The target is a bacterial type II toxin-antitoxin system toxin of the PemK/MazF family: MLQVRRGDIFNVNFGTRAGHEQEGLRPAIVVQSDFHCDLATLWVIPTSTRAHPDVDYHVPVTIQGQRALALIEQLTMIQRPRIKPENYLGHLTTEEMEEISDMMRIFGGLDPHYGLRF

The starting design is a 94-residue minibinder: GKEEFLALLEELEYQVLEGGGDFETSMNTLKEAKAEAKEMHKNGEISDDDYWLMMNNLRQMLRIIRRKFFWEGELSDEDREKLEEAAEELREAA

This is the structural model for those sequences.
């Protein structure tokens, strides 16, 4: 069974659905807990090289030497077989994963005293 | 422009480093600073690379402000250094 870790980057073929523009094969970051990475499904965050960092929930990352943005608002579930070893692109740094984790907490409304607006 | 941005940055530093503000005032000032940086970029006053640097440093300030007001209640020595470093990088990029 393929071992995946939180922070691993894979090219993932995202299905196309009306209303959301997810290109076919896109780099995505595994954000599921390492303690729960044996499930049939995985939470991933897709990336984009075309966006500007206009919003704080688009987190800068480097993938194979190219800067990109992790699109926190596009967190999605994929079936585990969509993760293939030949599509492995690397692993994010600890610093990058800390920033993604902070933005997931903020975007998910998990801060104490939620209700203040930005 | 640059002058407006630097004034917002000084205000943000006062609010967070010197205890001159609360969460709401600090976040409003940060929001204004992000809007000004975006306008400077739109108008060609700063390069794409400088804009990326500025927005990254403003995101670091967001993280520090939230740690201070929501999780820790005070600004740690480590976060004080990080905020001062981010502010210096912002001055250089602007």
């Amino acid at each position: 069974m393929l071992q995946v870790r939180r922070g691993d980057i894979f090219n993932v073929n995202f299905g196309t659905r009306a209303g959301h523009e997810q290109e076919g094969l896109r780099p995505a970051i595994v954000v599921q807990s390492d303690f729960h990475c044996d499930l049939a499904t995985l939470w991933v965050i897709p990336t984009s090289t075309r966006a500007h960092p206009d919003v704080d929930y688009h987190v800068p990352v480097t993938i194979q030497g190219q800067r990109a943005l992790a699109l926190i608002e596009q967190l999605t579930m994929i079936q585990r077989p969509r993760i293939k070893p030949e599509n492995y692109l690397g692993h994010l740094t600890t610093e990058e994963m800390e920033e993604i984790s902070d933005m997931m907490r903020i975007f998910g409304g998990l801060d104490p005293h939620y209700g203040l607006r930005f | 422009g640059k002058e407006e941005f630097l004034a917002l940055l000084e205000e943000l530093e006062y609010q967070v480093l010197e205890g001159g503000g609360d969460f709401e005032t600090s976040m409003n000032t940060l929001k204004e600073a992000k809007a000004e940086a975006k306008e400077m970029h739109k108008n060609g006053e700063i390069s794409d690379d400088d804009y990326w640097l500025m927005m990254n440093n403003l995101r670091q300030m967001l993280r520090i402000i939230r740690r201070k007001f929501f999780w820790e209640g005070e600004l740690s020595d480590e976060d004080r250094e990080k905020l001062e470093e981010a502010a210096e990088e912002l001055r250089e990029a602007a």

The site includes the target loop from P53 to D56, strand residues H58, P60 and R67 to L69, a helical stretch from E98 to I106, and the loop from D111 to H113. It mixes acidic side chains with small nonpolar patches. The binder meets it mainly with helix 3, supported by helix 2. From here on, target residues are labelled as such, and all others are the binder's. Every structure and outcome here is computed, and none is measured.

## Step 1: L30R, R59K and F70N

Problem: Assess whether L30R, R59K and F70N together damage binding to the target.

Solution: They don't; predicted binding improves greatly, and this becomes the working design. On helix 2, L30 has no lasting contact, whereas R30 forms a salt bridge with target D56. On helix 3, R59 lies against target D56, P60 and M103 and pairs with target E99. K59 stays against target D56 but hydrogen-bonds to the backbone of target P53, V55 and H58, plausibly because its compact ammonium group fits among several carbonyls. N70 rests on target H113, where F70 touches target D111 and P112.

Elsewhere, K34 and K38 gain polar contacts with target D54, while Q60 and R63 each lose one with the target helix. No single edit can take the credit.

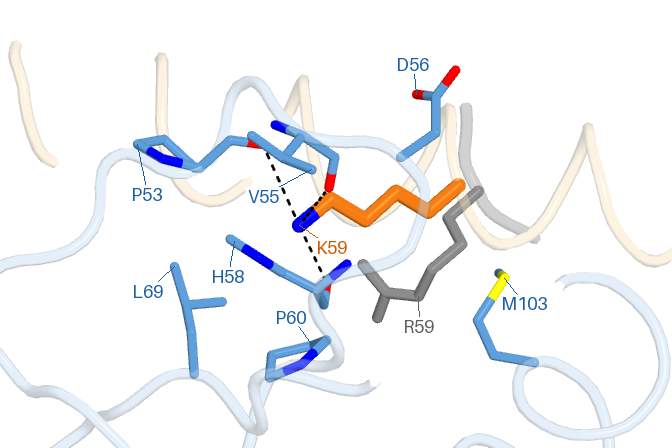
R59K among target P53, V55, D56 and H58, with the old side chain gray, the new one orange and target residues blue. These views use one predicted model apiece and draw its polar contacts as dashes; the description keeps to bonds found in a majority of the models.

## Step 2: K59P

Problem: Indicate whether K59P raises, lowers, or preserves binding.

Solution: It lowers predicted binding sharply, so K59 stays. The variant cannot be placed reliably on the target. Proline cannot supply lysine's hydrogen bonds to the target backbone, and it probably distorts helix 3 as well.

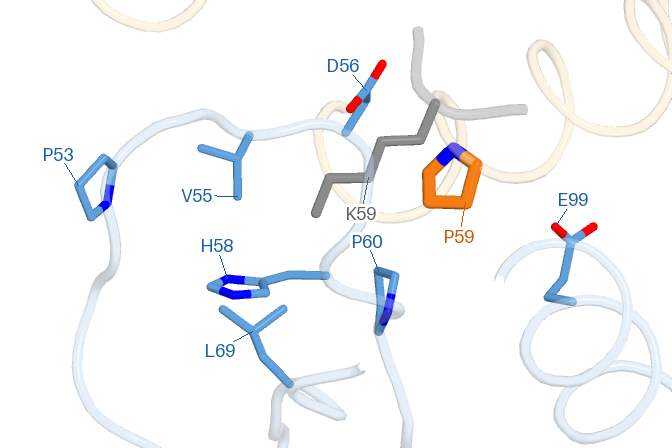
K59P beside target P53, V55, D56 and H58.

## Step 3: K34H, K59R and W71D

Problem: Should K34H, K59R and W71D go into the affinity-maturation round?

Solution: No; the set is predicted to undermine binding. H34 hydrogen-bonds to target D56 but gives up lysine's salt bridge there and its contacts with target D54. R59 returns to target P60, E99 and M103, abandoning the backbone hydrogen bonds. D71 keeps none of tryptophan's packing against target R105, D111 and P112. Any of these losses could contribute.

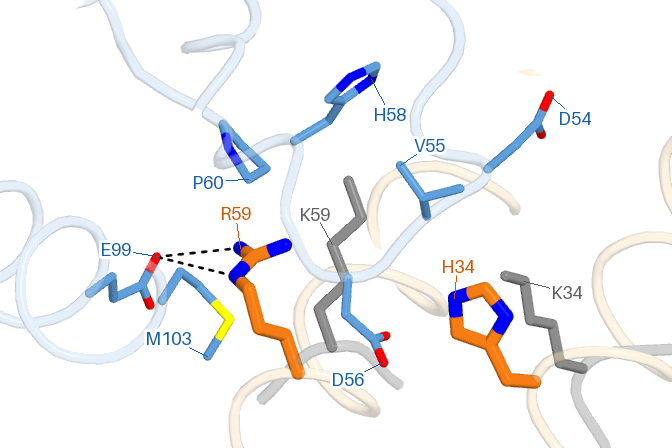
K59R and K34H with target D54, D56, P60, E99 and M103.

## Step 4: R67N

Problem: Does R67N, on binder helix 3, damage binding?

Solution: It doesn't; modelled binding is stable, and the working design stays as it is. R67 forms a salt bridge with target D102, which N67 only grazes. R63 switches its own salt bridge from target E99 to target D102, which may compensate.

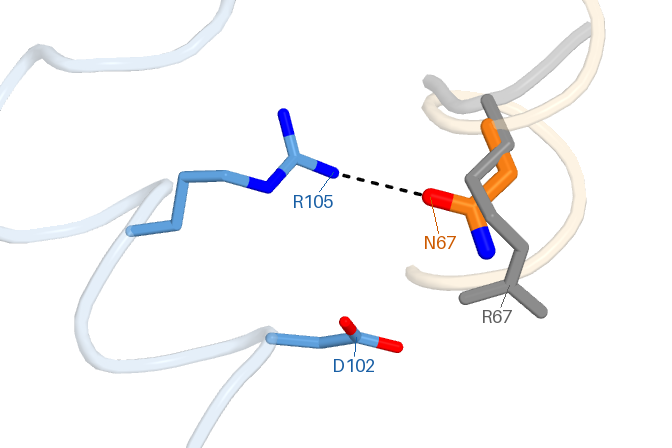
Binder edit R67N near target D102 and R105.

## Step 5: W71I

Problem: Does W71I raise, lower, or preserve binding?

Solution: It preserves predicted binding, and without a gain W71 is retained. Tryptophan, late in helix 3, covers target R105, D111 and P112. Isoleucine still touches target P112 and adds a backbone hydrogen bond to target Y114. The large ring seems dispensable when a smaller nonpolar residue maintains contact with this loop.

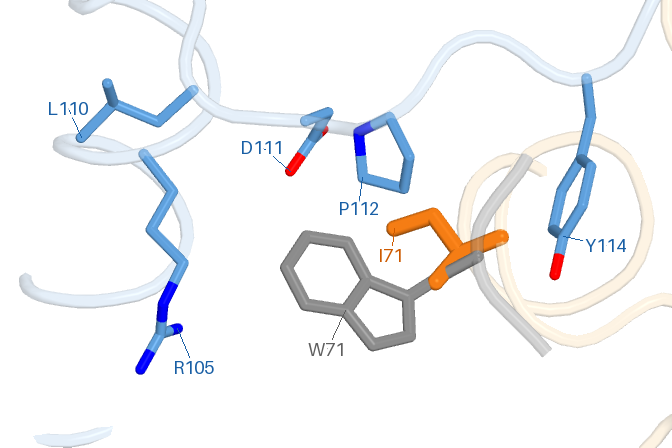
W71I with target R105, D111, P112 and Y114.

## Step 6: W52F

Problem: Should W52F go into the affinity-maturation round?

Solution: No; it is expected to weaken binding. W52, early in helix 3, spreads across target P53, R67, A68 and L69, while phenylalanine reaches only target P53 and R67. This patch apparently rewards the breadth of the indole, which a single aromatic ring cannot match.

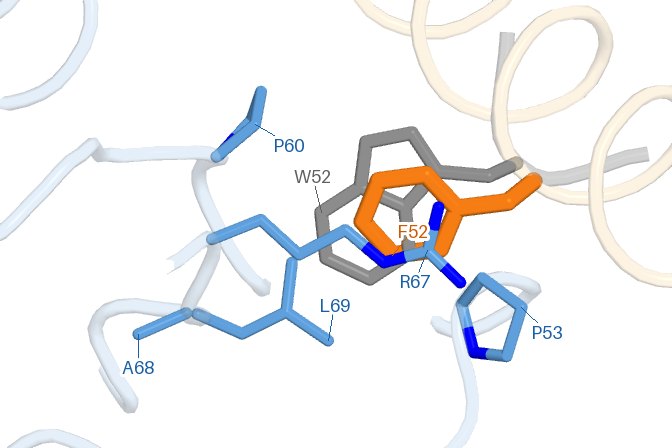
W52F beside target P53, R67, A68 and L69.

## Step 7: M55Y

Problem: Assess whether M55Y damages binding.

Solution: It does; predicted binding suffers badly, and M55 stays. Methionine sits on helix 3 against target P53, but the tyrosine variant yields no trustworthy arrangement of the complex. A likely explanation is that a rigid, bulky ring cannot fit where a flexible chain does.

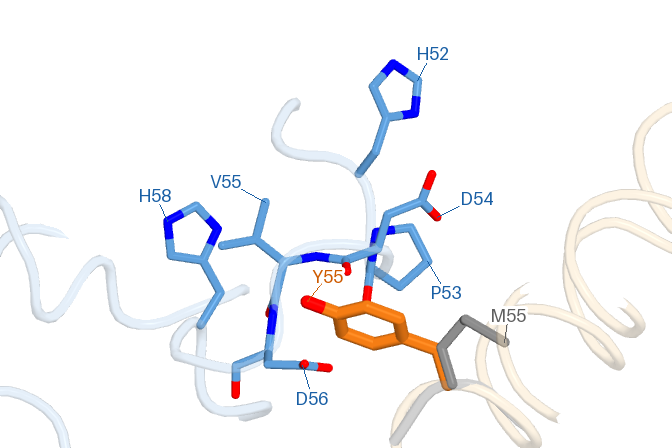
M55Y laid onto the working design's pose, with target H52, P53, D54 and H58.

## Step 8: R66E

Problem: Indicate whether R66E raises, lowers, or preserves binding.

Solution: It preserves computed binding, and the working design keeps R66. This helix 3 arginine touches target I106, hydrogen-bonds to target Y114 and forms a salt bridge with target D111. Glutamate retains only the packing on target I106 and brings a negative charge close to target D111. That even a charge reversal is tolerated suggests the salt bridge contributes little.

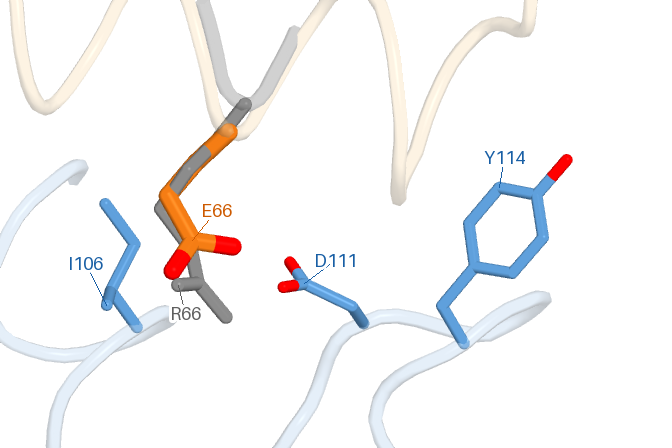
R66E with target I106, D111 and Y114.

## Step 9: Y51K, L62F and R67N

Problem: Do Y51K, L62F and R67N, all on helix 3, belong in the affinity-maturation round?

Solution: No; together they reduce predicted binding. Y51 lies against target P53 and D54 and hydrogen-bonds to the latter, whereas K51 offers only a salt bridge to target D54. L62 touches target D56, while F62 reaches target M103, I106, L116 and F118. N67 loses the pairing with target D102.

Since R67N alone is neutral, suspicion falls on the other two edits or on the combination. The added nonpolar contacts are not enough to carry the set.

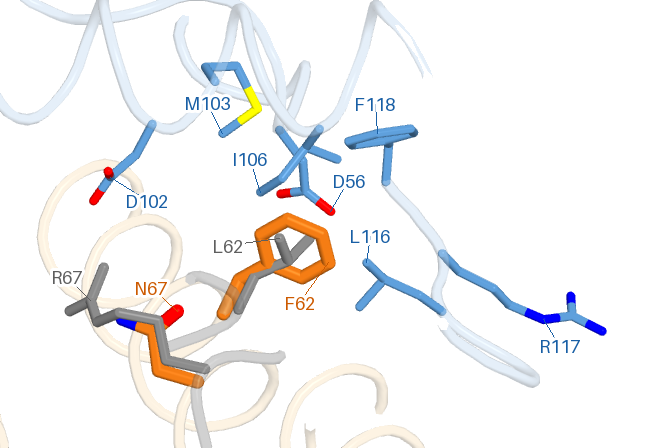
L62F and R67N with target D56, D102, M103, I106, L116 and F118.

## Step 10: K34Y

Problem: Does K34Y damage binding to the target?

Solution: It does; modelled binding falls steeply, so K34 stays. Both side chains reach from helix 2 to touch target D54 and hydrogen-bond to its backbone. Only lysine also forms a salt bridge with target D56, which points to positive charge as the important feature beside this acidic loop. New polar contacts at N70 and K82 do not make up the difference.

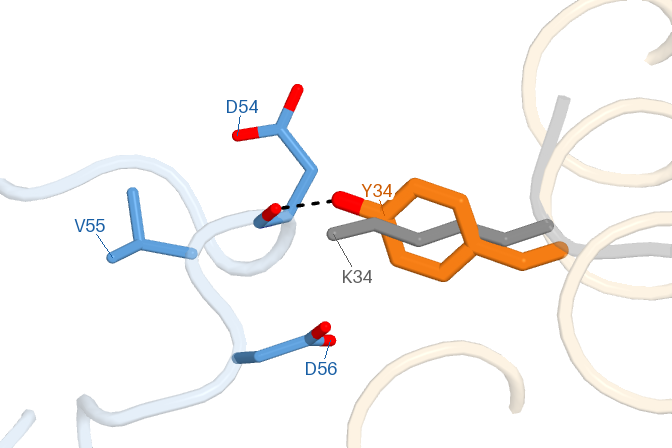
K34Y beside target D54, V55 and D56.

## Step 11: K59M

Problem: Does K59M raise, lower, or preserve binding?

Solution: It lowers predicted binding greatly and is set aside. No dependable model of the complex emerges. Methionine resembles lysine in shape and suits a helix, but lacks the ammonium group that bonds to the backbone of target P53, V55 and H58. More clearly than proline, it suggests that the charged tip matters.

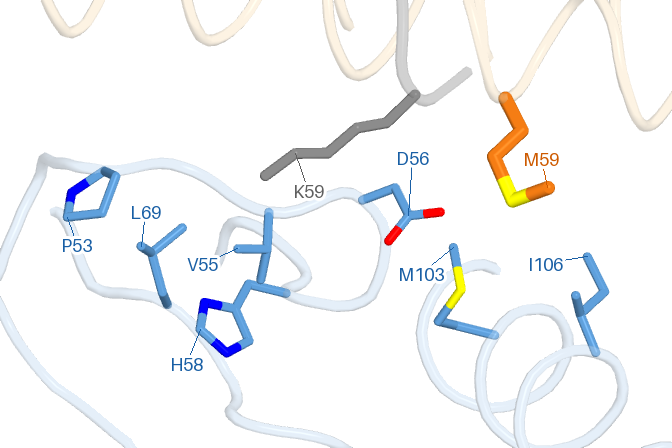
K59M among target P53, V55, D56 and H58.

## Step 12: N56T

Problem: Should N56T go into the affinity-maturation round?

Solution: Yes; it is predicted to boost binding and joins the working design. Both residues rest against target P60 from helix 3, though threonine's methyl group may suit the proline ring better. Further along, Q60 gains a hydrogen bond to target E95, and R63 gains salt bridges with target E95 and D102, while some packing by R63 and R66 is lost. The benefit may therefore be partly indirect.

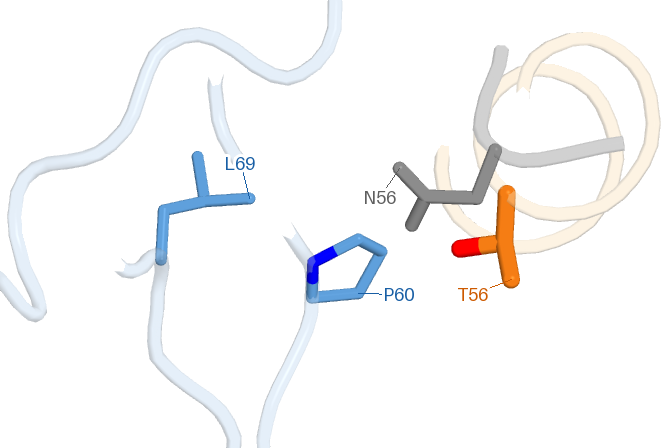
N56T with target P60 and L69.

## Step 13: Y51S

Problem: Assess whether Y51S damages binding.

Solution: It does; computed binding suffers severely, and Y51 stays. Tyrosine covers target P53 and D54 and hydrogen-bonds to the aspartate, while serine is apparently too short to hold either. The polar contacts just gained by Q60 and R63 also disappear, so Y51 may help seat helix 3 as a whole.

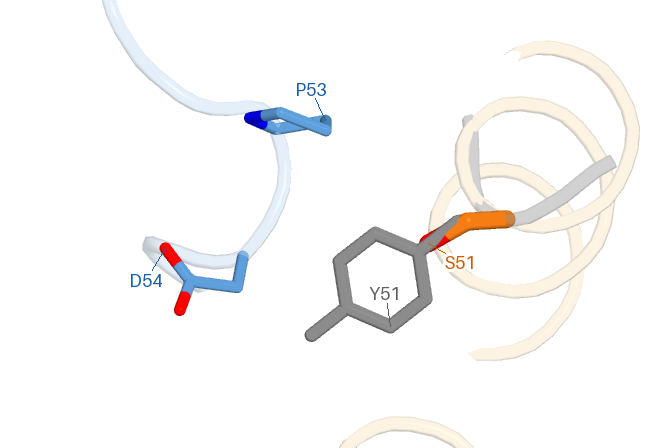
Y51S beside target P53 and D54.

## Step 14: M27W

Problem: Indicate whether M27W raises, lowers, or preserves binding.

Solution: It lowers predicted binding and is not kept. M27, on helix 2, makes no consistent contact, whereas tryptophan reaches target L116. Meanwhile W71 loses its packing on target D102 and I106, and R63 its salt bridge with target E95. The new bulk may gain its contact by disturbing more useful ones.

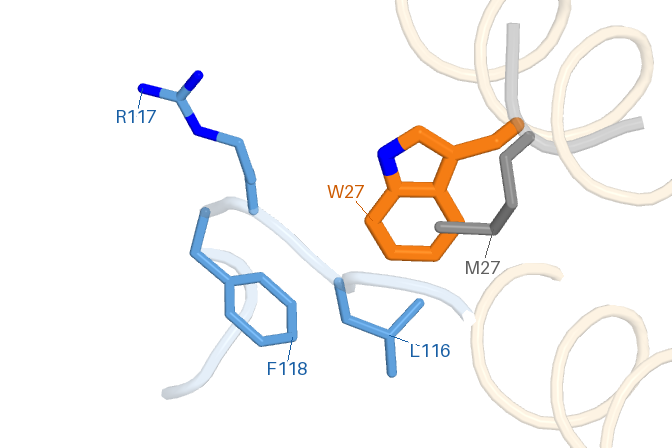
M27W near target L116, R117 and F118.

## Step 15: R66H

Problem: Does R66H belong in the affinity-maturation round?

Solution: Yes; it strengthens modelled binding and enters the working design. Histidine keeps the packing on target I106, drops the salt bridge with target D111 and adds nothing new, so the contacts do not explain the gain. As with R66E, that salt bridge appears expendable.

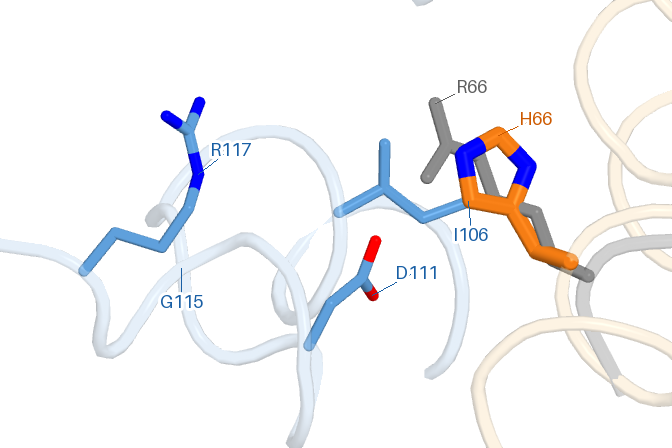
R66H with target I106 and D111.

## Step 16: Y51H

Problem: Does Y51H damage binding to the target?

Solution: It doesn't; predicted binding holds steady, and Y51 is retained. In the current working design, tyrosine lies against target P53 and D54, and histidine replaces that packing with a hydrogen bond to target D54. Set beside serine, this suggests that the position needs enough reach to engage the loop, which either ring provides.

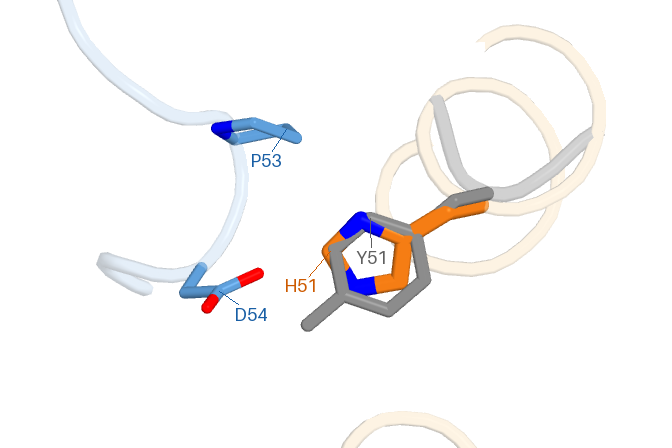
Y51H beside target P53 and D54.

## Step 17: D48A, W52E and W71D

Problem: Do D48A, W52E and W71D together raise, lower, or preserve binding?

Solution: They lower predicted binding drastically, and none is carried forward. The variant has no reliable placement on the target. Beforehand, D48 only brushes target R67, but W52 covers the patch around target L69, and W71 spans target D102, R105, I106, D111 and P112. Replacing both rings with carboxylates probably removes packing and adds repulsion from an acidic site, though the three effects cannot be separated.

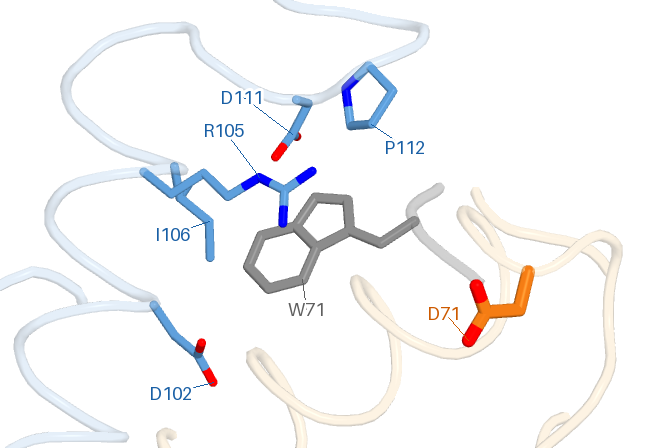
W71D laid onto the working design's pose, with target D102, R105, I106, D111 and P112.

## The final design

The best design carries L30R, N56T, R59K, R66H and F70N, and is predicted to bind far better than the start: GKEEFLALLEELEYQVLEGGGDFETSMNTRKEAKAEAKEMHKNGEISDDDYWLMMTNLKQMLRIIHRKFNWEGELSDEDREKLEEAAEELREAA

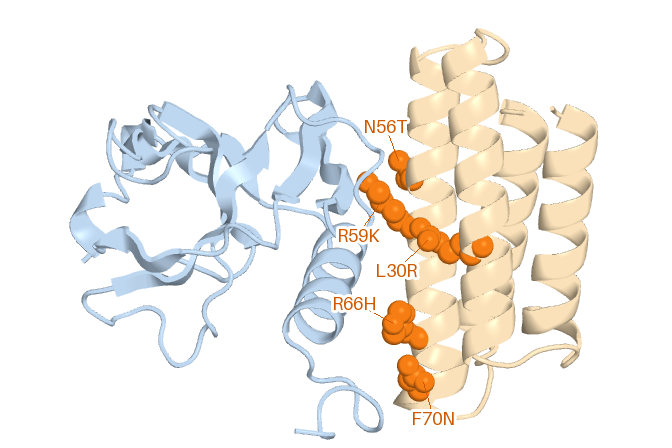
The final complex, with the target pale blue, the binder pale orange and side chains that differ from the start as orange spheres.

What does this target want from a binder? The predictions favor positive charge around its P53 to D56 loop. R30 and K34 pair with target D56, K38 pairs with target D54, and K59 hydrogen-bonds to the target backbone. Single edits support the lysines at 34 and 59 most directly.

Beside these charges, the predictions favor well-fitted packing: tyrosine or histidine at 51, broad tryptophan at 52, flexible methionine at 55, and threonine at 56 against target P60. The far end of helix 3 is more forgiving. Histidine does best of the residues tried at 66, position 67 can spare its salt bridge, and 71 accepts tryptophan or isoleucine.

The predictions argue against removing the charge at 34 or 59, putting proline at 59, cutting 51 down to serine, shrinking the ring at 52, adding aromatic bulk at 27 or 55, and exchanging both interface tryptophans for acids.